# A nanobody against a winged helix-turn-helix protein from Streptomyces shenzhenensis

The binder covers a largely nonpolar surface of this winged helix-turn-helix domain-containing protein: a short strand near the N-terminus, the loops flanking it, and the faces of nearby helices. The nanobody reaches it mainly through CDR3, with some help from CDR1. All structures and outcomes here are model predictions, so experiments could show different binding effects.

Target sequence: MTDGHRPAGRLALHPDTRAVTLDGRTVRLSRKEFQLLALFVAEPDTVHTAAELVRRVWHAPPLPEAGPAVDVEVARLRAKLGFPPFLHGRRGAGYRLDASALSEAGPADAEGADPE

Starting nanobody: QVQLQESGGGLVQAGDSLRLSCAASGRTSSLYTMGWFRQAPGKEREFVAGIRWRSGSTHYADFVKGRFTISRDNVKNTVYLQMNSLKPEDTAVYYCAATLVDTDLTYVDVLAYWGQGTQVTVSS

The predicted pose of the binder on its target:
Amino acid sequence: MTDGHRPAGRLALHPDTRAVTLDGRTVRLSRKEFQLLALFVAEPDTVHTAAELVRRVWHAPPLPEAGPAVDVEVARLRAKLGFPPFLHGRRGAGYRLDASALSEAGPADAEGADPE
Amino acid sequence: QVQLQESGGGLVQAGDSLRLSCAASGRTSSLYTMGWFRQAPGKEREFVAGIRWRSGSTHYADFVKGRFTISRDNVKNTVYLQMNSLKPEDTAVYYCAATLVDTDLTYVDVLAYWGQGTQVTVSS
């Protein structure tokens, strides 16, 4: 059962289960997918290279052969989330979360008074 | 992007009250959840209270239940922590933090924005 009202925001993270709710739809992520998403959320609007992600998420030296594993996991993350418009980037260029694209898609708060 | 500025800390006596403020500026429409953490000397930083930016729903750590109240002003983009019945054990630097996502604020790995902190000192 949903929580009985429209979500307060577009994206919810449930670390105990590695479940993610995006626009009312809940999916479970692998440990790596969830760790990647959490990192992107914690450092939005910042390009994260594959080398950085190998170091920070895999806790491994960023050897050239490790980059493809990152690319595969990001691709899986995107697919599970339905190719969300807030996850930008591609192999070789790095990845980032676009905070403005994430906030604009919030269903209940599109008309909220934003004093900025 | 988003800047958080705490104020309202100070030196008070046990039993006194203080009200902390956290003003958010910049691209604040991206914020979903804000809250307060504290760090006492020699201790790890711990969650105090959180509030959903748009719905106003709140959550408190067990140790502050009943004494502290978190609230917000959407017009001023400000979150408050009203601290009543203060104890020497409440002495700490209090930090405001915010995230883009709906999550348990004890999951600090997703907190994108932090203030610089405001000192609260409670003398016996």

Numbering runs sequentially along each chain, with no antibody scheme. Each step changes the running best and is compared with it.

## The strand pairing and CDR1

Step 1 makes the change Asp102Tyr in CDR3. The binder's Asp102 forms backbone hydrogen bonds with target Leu11 and Leu13, as in a paired strand, and lies against Ala12. The change is predicted to be deleterious. Tyrosine keeps these contacts and adds target Ala8 and His14, but the pose shifts and binder Tyr32 loses its hydrogen bond to the target's Arg10 backbone. The ring may be awkward to accommodate in this design.

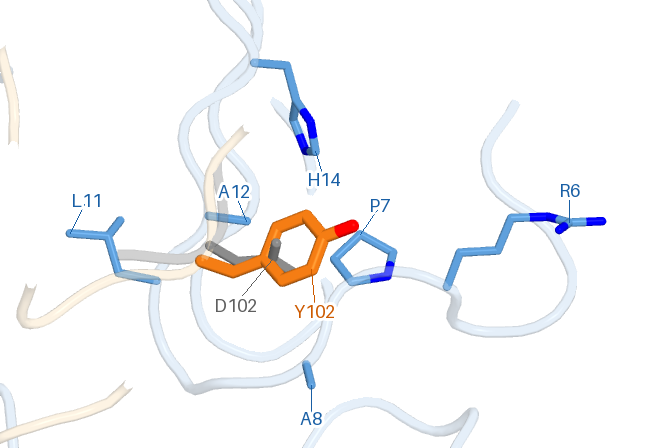
Asp102Tyr near target Ala8, Leu11, Ala12 and His14, with the old side chain gray, the new one orange and target residues blue. The close-ups each come from a single predicted structure, whose polar contacts are dashed; the discussion ignores those that don't recur across predictions.

Step 2 tries Thr28Ile at a CDR1 position with no lasting target contact. The predicted effect is neutral. Isoleucine finds no partner either, which probably explains the indifference, although the binder moves and loses both its Tyr32 hydrogen bond and its Thr103 packing against target Leu13.

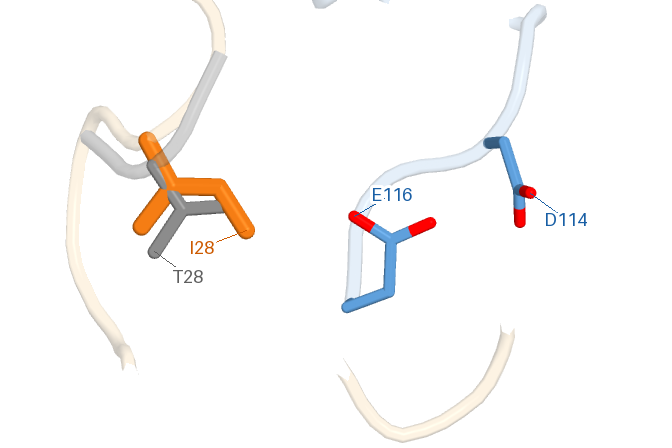
Thr28Ile, shown with target Asp114 and Glu116.

In step 3, Ser30Ala removes the hydroxyl from a CDR1 residue resting on target Ala99. This too is predicted to be neutral. Alanine only grazes target Ser103, and the binder's Tyr32 hydrogen bond is lost again, suggesting that neither original contact is essential. The starting design remains the running best.

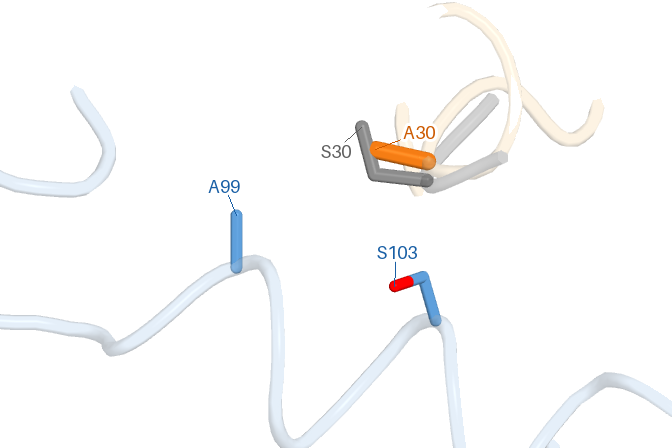
Ser30Ala, shown with target Ala99 and Ser103.

## The helix face and the loops around it

Step 4 introduces Val110Leu in CDR3, where valine sits against Ala38 and Val41 of a target helix. The variant is superior by the score and becomes the running best. Leucine keeps Ala38 and trades Val41 for Leu13, so its extra length plausibly lets it bridge the nonpolar helix and strand. As the pose adjusts, binder Tyr113 gains target Pro44, while Tyr32 leaves target Arg10 and Thr103 stops packing against Leu13.

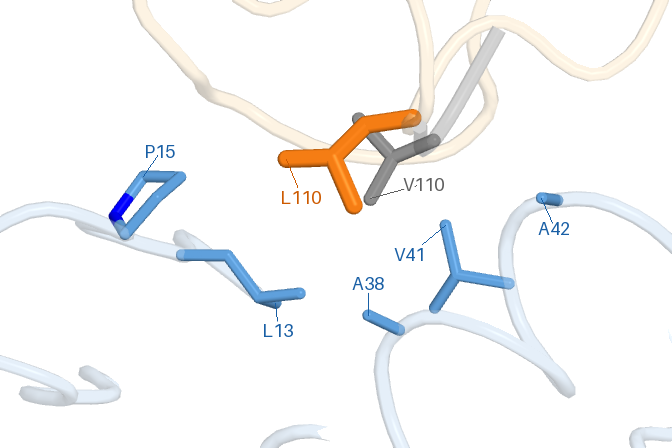
Val110Leu among target Leu13, Pro15, Ala38, Val41 and Ala42.

Step 5 combines Leu31Tyr, Tyr32His and Leu100Arg. Binder Leu31 has no regular target contact, Tyr32 now hydrogen-bonds to the backbone of target Ala8, and Leu100 nestles against target Pro44, Ala99 and Leu102. The set is predicted to be strongly deleterious, and the complex can no longer be modelled reliably. Placing a charged arginine among nonpolar residues could be costly, but the three effects cannot be separated.

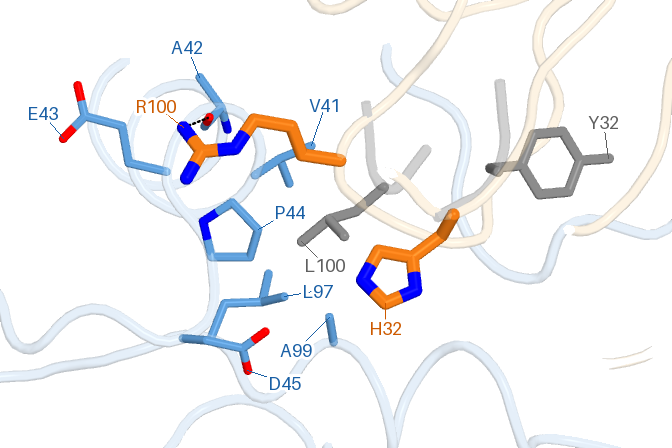
Leu100Arg and Tyr32His, shown with target Val41, Pro44, Asp45, Leu97 and Ala99.

Step 6 repeats Asp102Tyr, now with Leu110 in place; the aspartate still pairs with target Leu11 and Leu13 and touches Ala12. The result is inferior by the score. Tyrosine makes the same contacts from a shifted pose, so the contacts do not explain the loss.

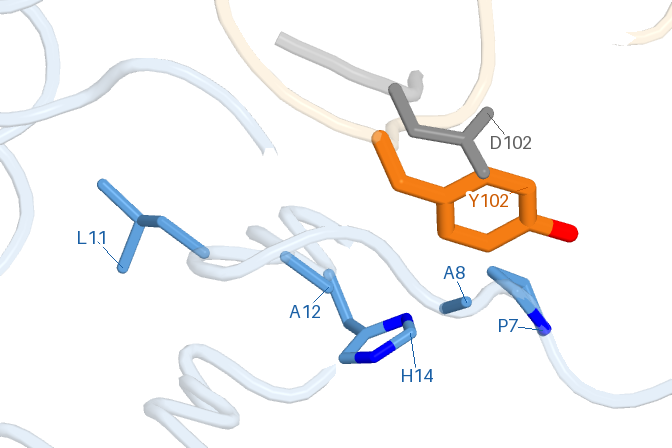
Asp102Tyr beside target Ala8, Leu11, Ala12 and His14.

Step 7 tests Ser29Arg in CDR1, where serine just brushes target Ser103. The score is essentially unchanged, and the arginine is not kept. It skims target Glu104, Ala105 and Ala108, while binder Tyr32 meets Ala105 in a shifted pose. The opposite charges apparently form no lasting salt bridge.

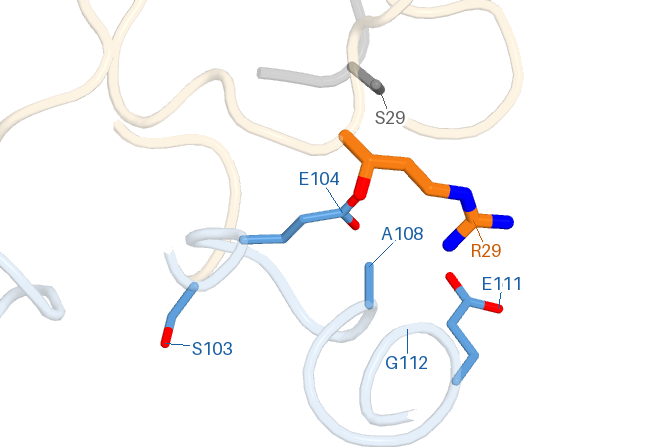
Ser29Arg, shown with target Ser103, Glu104, Ala108 and Glu111.

## CDR3 along the strand and Pro15, with position 31

Step 8 brings together Asp102Phe, Thr103Val and Leu110Val. Beforehand, binder Asp102 pairs with the target strand, Thr103 hydrogen-bonds to the Leu13 backbone, and Leu110 contacts Leu13 and Ala38. The combination is predicted to be deleterious. Phe102 keeps the pairing and adds target His14, Val103 exchanges the hydrogen bond for packing on Leu13 and Pro15, and Val110 keeps leucine's partners. Binder Tyr113 loses target Pro44. Undoing step 4 may contribute, though no change is isolated.

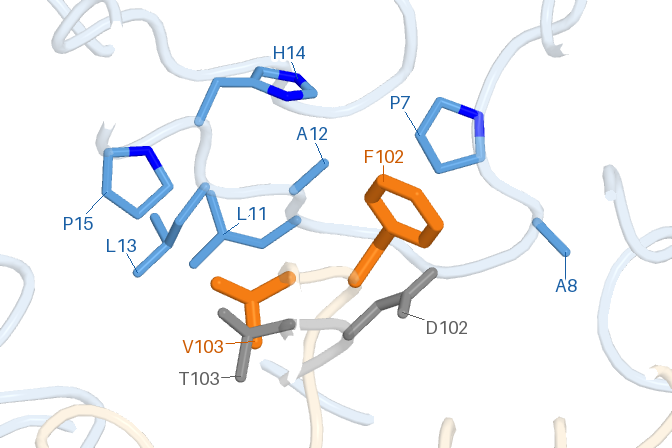
Asp102Phe and Thr103Val along target Leu11, Ala12, Leu13, His14 and Pro15.

Step 9 makes Leu31Glu, Asp102Glu and Tyr107Val. Binder Leu31 has no stable partner, Asp102 lies along the strand, and Tyr107 rests on target Pro15 while hydrogen-bonding to Asp16. By the score, this variant is far inferior. Glu31 bonds to the target's Gly9 backbone and Glu102 keeps the pairing, but Val107 retains only Pro15. In the shifted pose, binder Ser29 gains target Ser103, Val101 and Leu110 lose target Leu13, and Tyr113 loses Pro44. The new polar contact seems a poor exchange for that nonpolar packing.

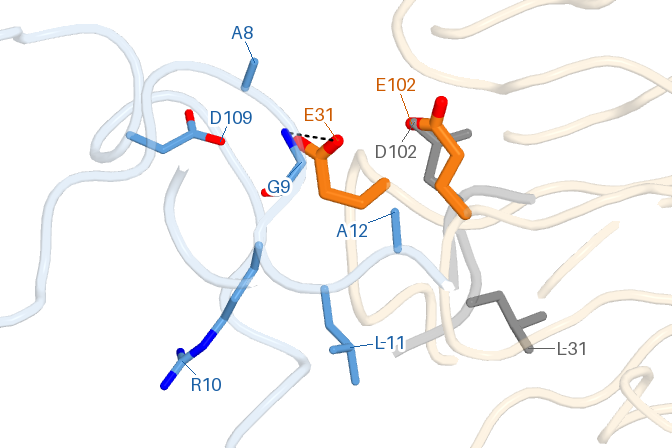
Asp102Glu and Leu31Glu near target Gly9, Arg10, Leu11 and Ala12.

Step 10 changes the same tyrosine alone, as Tyr107Asp, replacing the binder's partner for target Pro15 and Asp16. The prediction is a deleterious effect. Aspartate hardly reaches Pro15 and makes no bond to Asp16, whose charge it shares. The binder shifts, with Tyr32 regaining target Arg10 and Tyr113 leaving Pro44. Losing both the ring and its hydroxyl is the likely cost.

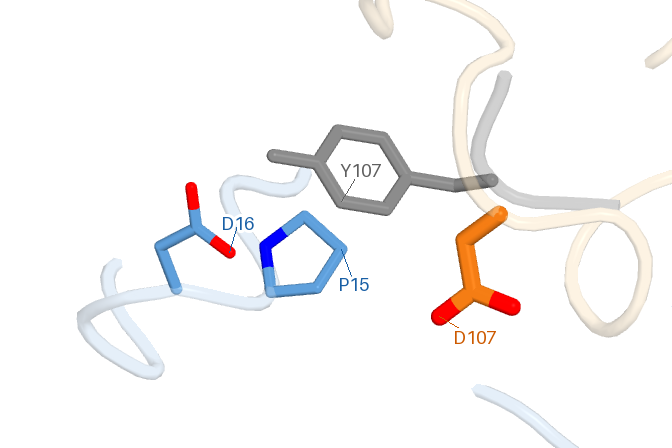
Tyr107Asp beside target Pro15 and Asp16.

Step 11 is Leu31Arg, at the CDR1 position that makes no consistent target contact. It is predicted to be strongly deleterious, leaving no dependable model of the complex. Contacts cannot explain this. Leucine may support the binder's own loop structure, which would also fit the two combinations that replaced it.

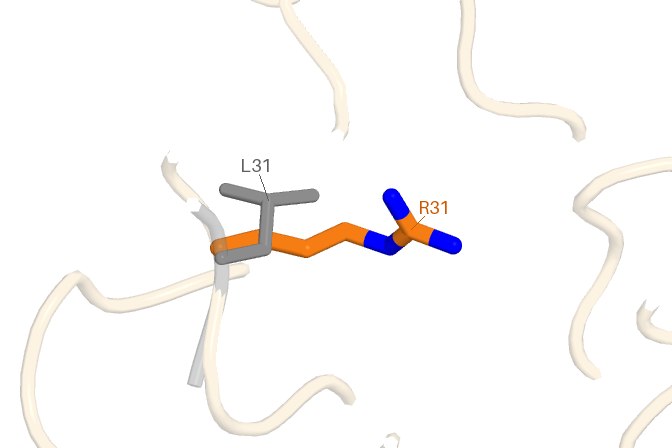
Leu31Arg laid onto the earlier design's pose, with no target residue close enough to draw.

In step 12, Thr103Ser trims a methyl group from the binder residue that hydrogen-bonds to the target's Leu13 backbone. Serine is inferior by the score. The bond survives, but the pose moves and binder Tyr113 loses target Pro44. A branched side chain may help hold this stretch of CDR3 in shape.

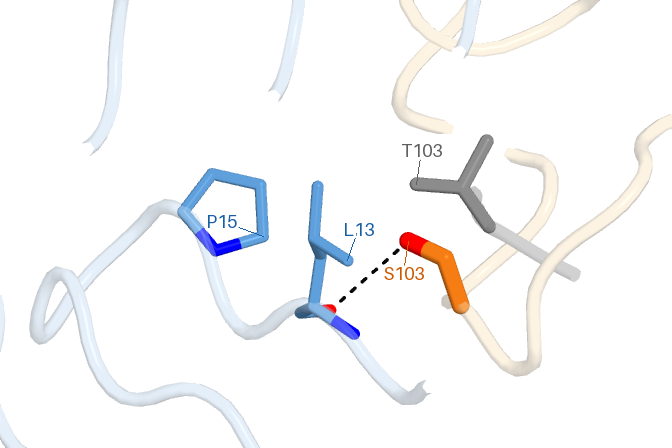
Thr103Ser beside target Leu13 and Pro15.

## The middle of CDR3

Step 13 combines Leu100Ile, Asp102Tyr and Thr103Val. Binder Leu100 contacts target Pro44, Ala99 and Leu102, Asp102 pairs with the strand, and Thr103 bonds to the Leu13 backbone. Together the changes are predicted to be beneficial, and all three join Leu110 in the running best. The pose shifts, Ile100 and Tyr102 keep their predecessors' contacts, and Val103 packs against target Leu13 and Pro15 in place of the hydrogen bond. Isoleucine and valine favor extended backbones and may suit this pairing. Still, neither is tested alone, and tyrosine by itself was twice unfavorable, so the gain belongs to the combination.

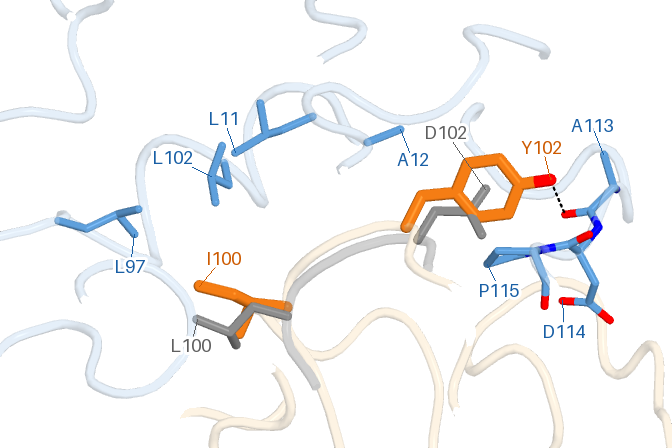
Asp102Tyr and Leu100Ile, shown with target Leu11, Ala12, Leu97 and Leu102.

Step 14 tries Asp104Tyr at a CDR3 position with no persistent target contact. The variant is far inferior by the score. Tyrosine gains a contact with Pro115 near the target's C-terminus, which does not account for the drop. Aspartate may instead help shape the binder's loop, as it often does in turns.

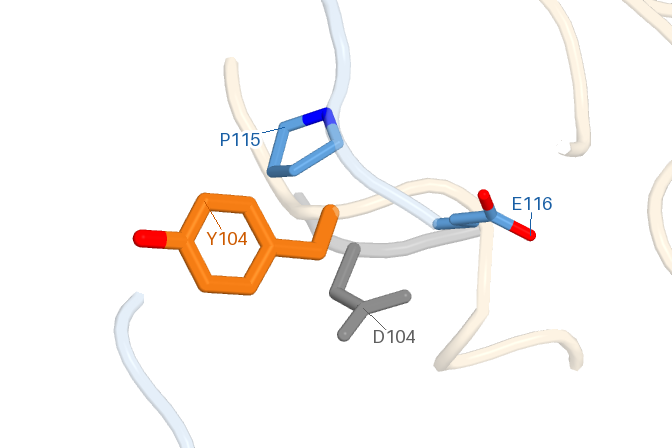
Asp104Tyr near target Pro115 and Glu116.

Step 15 makes Tyr102Ile, where the binder's tyrosine pairs with target Leu11 and Leu13 and lies on Ala12. This change is predicted to be beneficial and is carried forward. Isoleucine preserves those contacts and adds packing against target Arg10. Every residue tried here keeps the backbone bonds, so the advantage probably comes from a compact, branched side chain that favors a strand and fits its neighbors.

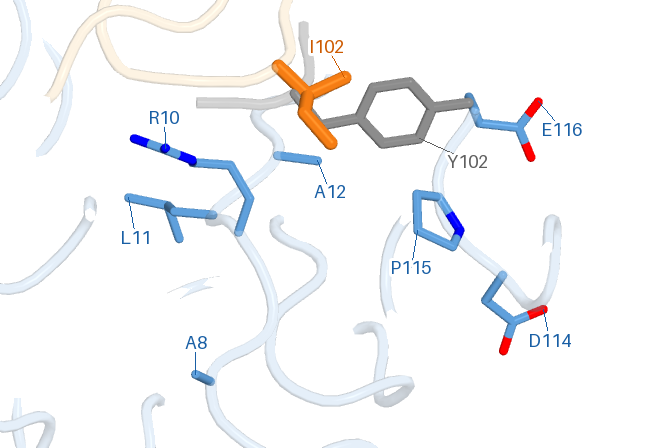
Tyr102Ile beside target Arg10, Leu11 and Ala12.

## The rim of the interface

Step 16 joins Ser30Lys, Tyr107Lys and Tyr113Trp. Binder Ser30 touches target Ala99 and bonds through its backbone to Arg10, Tyr107 engages Pro15 and Asp16, and Tyr113 lies on Pro44. A strongly deleterious effect is predicted. Lys30 moves to target Ser100, Leu102 and Glu104, Lys107 keeps Pro15 without bonding to Asp16, and Trp113 stays on Pro44. The shifted pose also brings binder Asp104 near target Asp16. That repulsion and the lost Asp16 bond may both contribute, but no single change can be blamed.

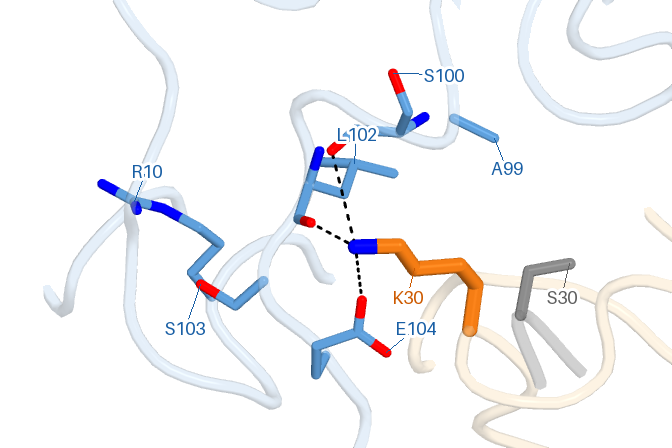
Ser30Lys, shown with target Arg10, Ala99, Ser100, Leu102 and Glu104.

Step 17 substitutes Tyr107Met for the ring that covers target Pro15 and bonds to Asp16. Methionine proves inferior by the score. It still packs against Pro15 but has no hydroxyl to offer Asp16, suggesting that nonpolar contact alone falls short here.

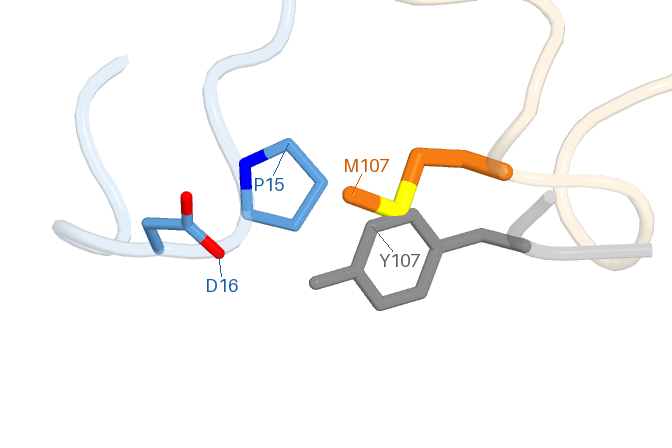
Tyr107Met beside target Pro15 and Asp16.

Step 18 uses Tyr107Ser to replace that same partner of target Pro15 and Asp16. This is predicted to be deleterious. Serine scarcely meets Pro15 and makes no bond to Asp16, although binder Leu110 picks up Pro15. A hydroxyl seems useful only when the side chain can carry it far enough.

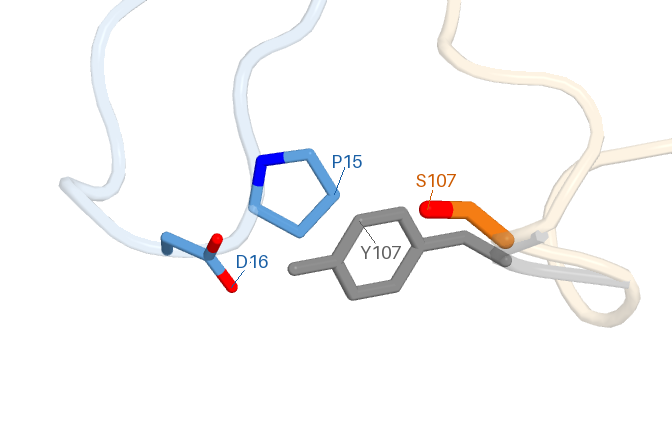
Tyr107Ser beside target Pro15 and Asp16.

## What the target wants

The best design overall comes from step 15. It carries Leu100Ile, Asp102Ile, Thr103Val and Val110Leu, is far superior to the start by the score, and has a confidently predicted interface.

Final nanobody: QVQLQESGGGLVQAGDSLRLSCAASGRTSSLYTMGWFRQAPGKEREFVAGIRWRSGSTHYADFVKGRFTISRDNVKNTVYLQMNSLKPEDTAVYYCAATIVIVDLTYVDLLAYWGQGTQVTVSS

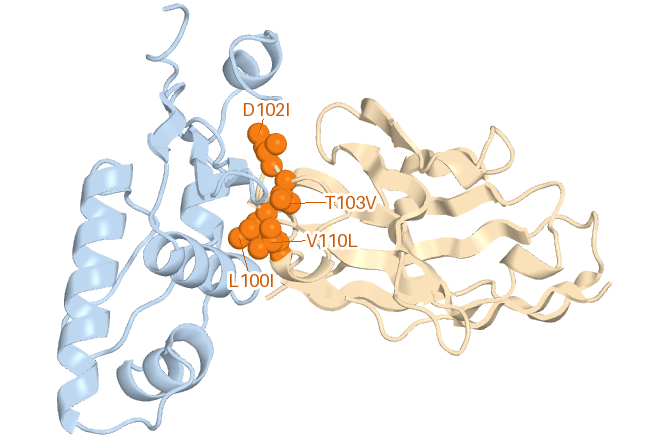
The whole final complex, with the target pale blue, the binder pale orange and side chains that differ from the start as orange spheres.

The predictions favor a CDR3 that pairs its backbone with target Leu11 and Leu13 and surrounds that pairing with aliphatic side chains. Binder Ile100 sits against target Pro44, Ala99 and Leu102, Val101 against Leu11, Leu13 and Val41, Ile102 against Arg10 and Ala12, and Val103 against Pro15. Ile100 and Val103 are supported only as part of a combination, and Val101 is untested.

At binder position 110, the predictions favor leucine spanning target Leu13 and Ala38. At 107 they favor tyrosine, the only residue tried that both covers Pro15 and bonds to Asp16. Binder Ala112 and Tyr113 complete the cover around target Pro44.

The changes to avoid, on these predictions, are replacing binder Tyr107, shrinking position 103 to serine, and putting an aromatic ring at 102 where isoleucine will fit. Binder Leu31 and Asp104 are also best retained despite their lack of steady target contacts, whereas the single changes tried at positions 28 to 30 make little predicted difference.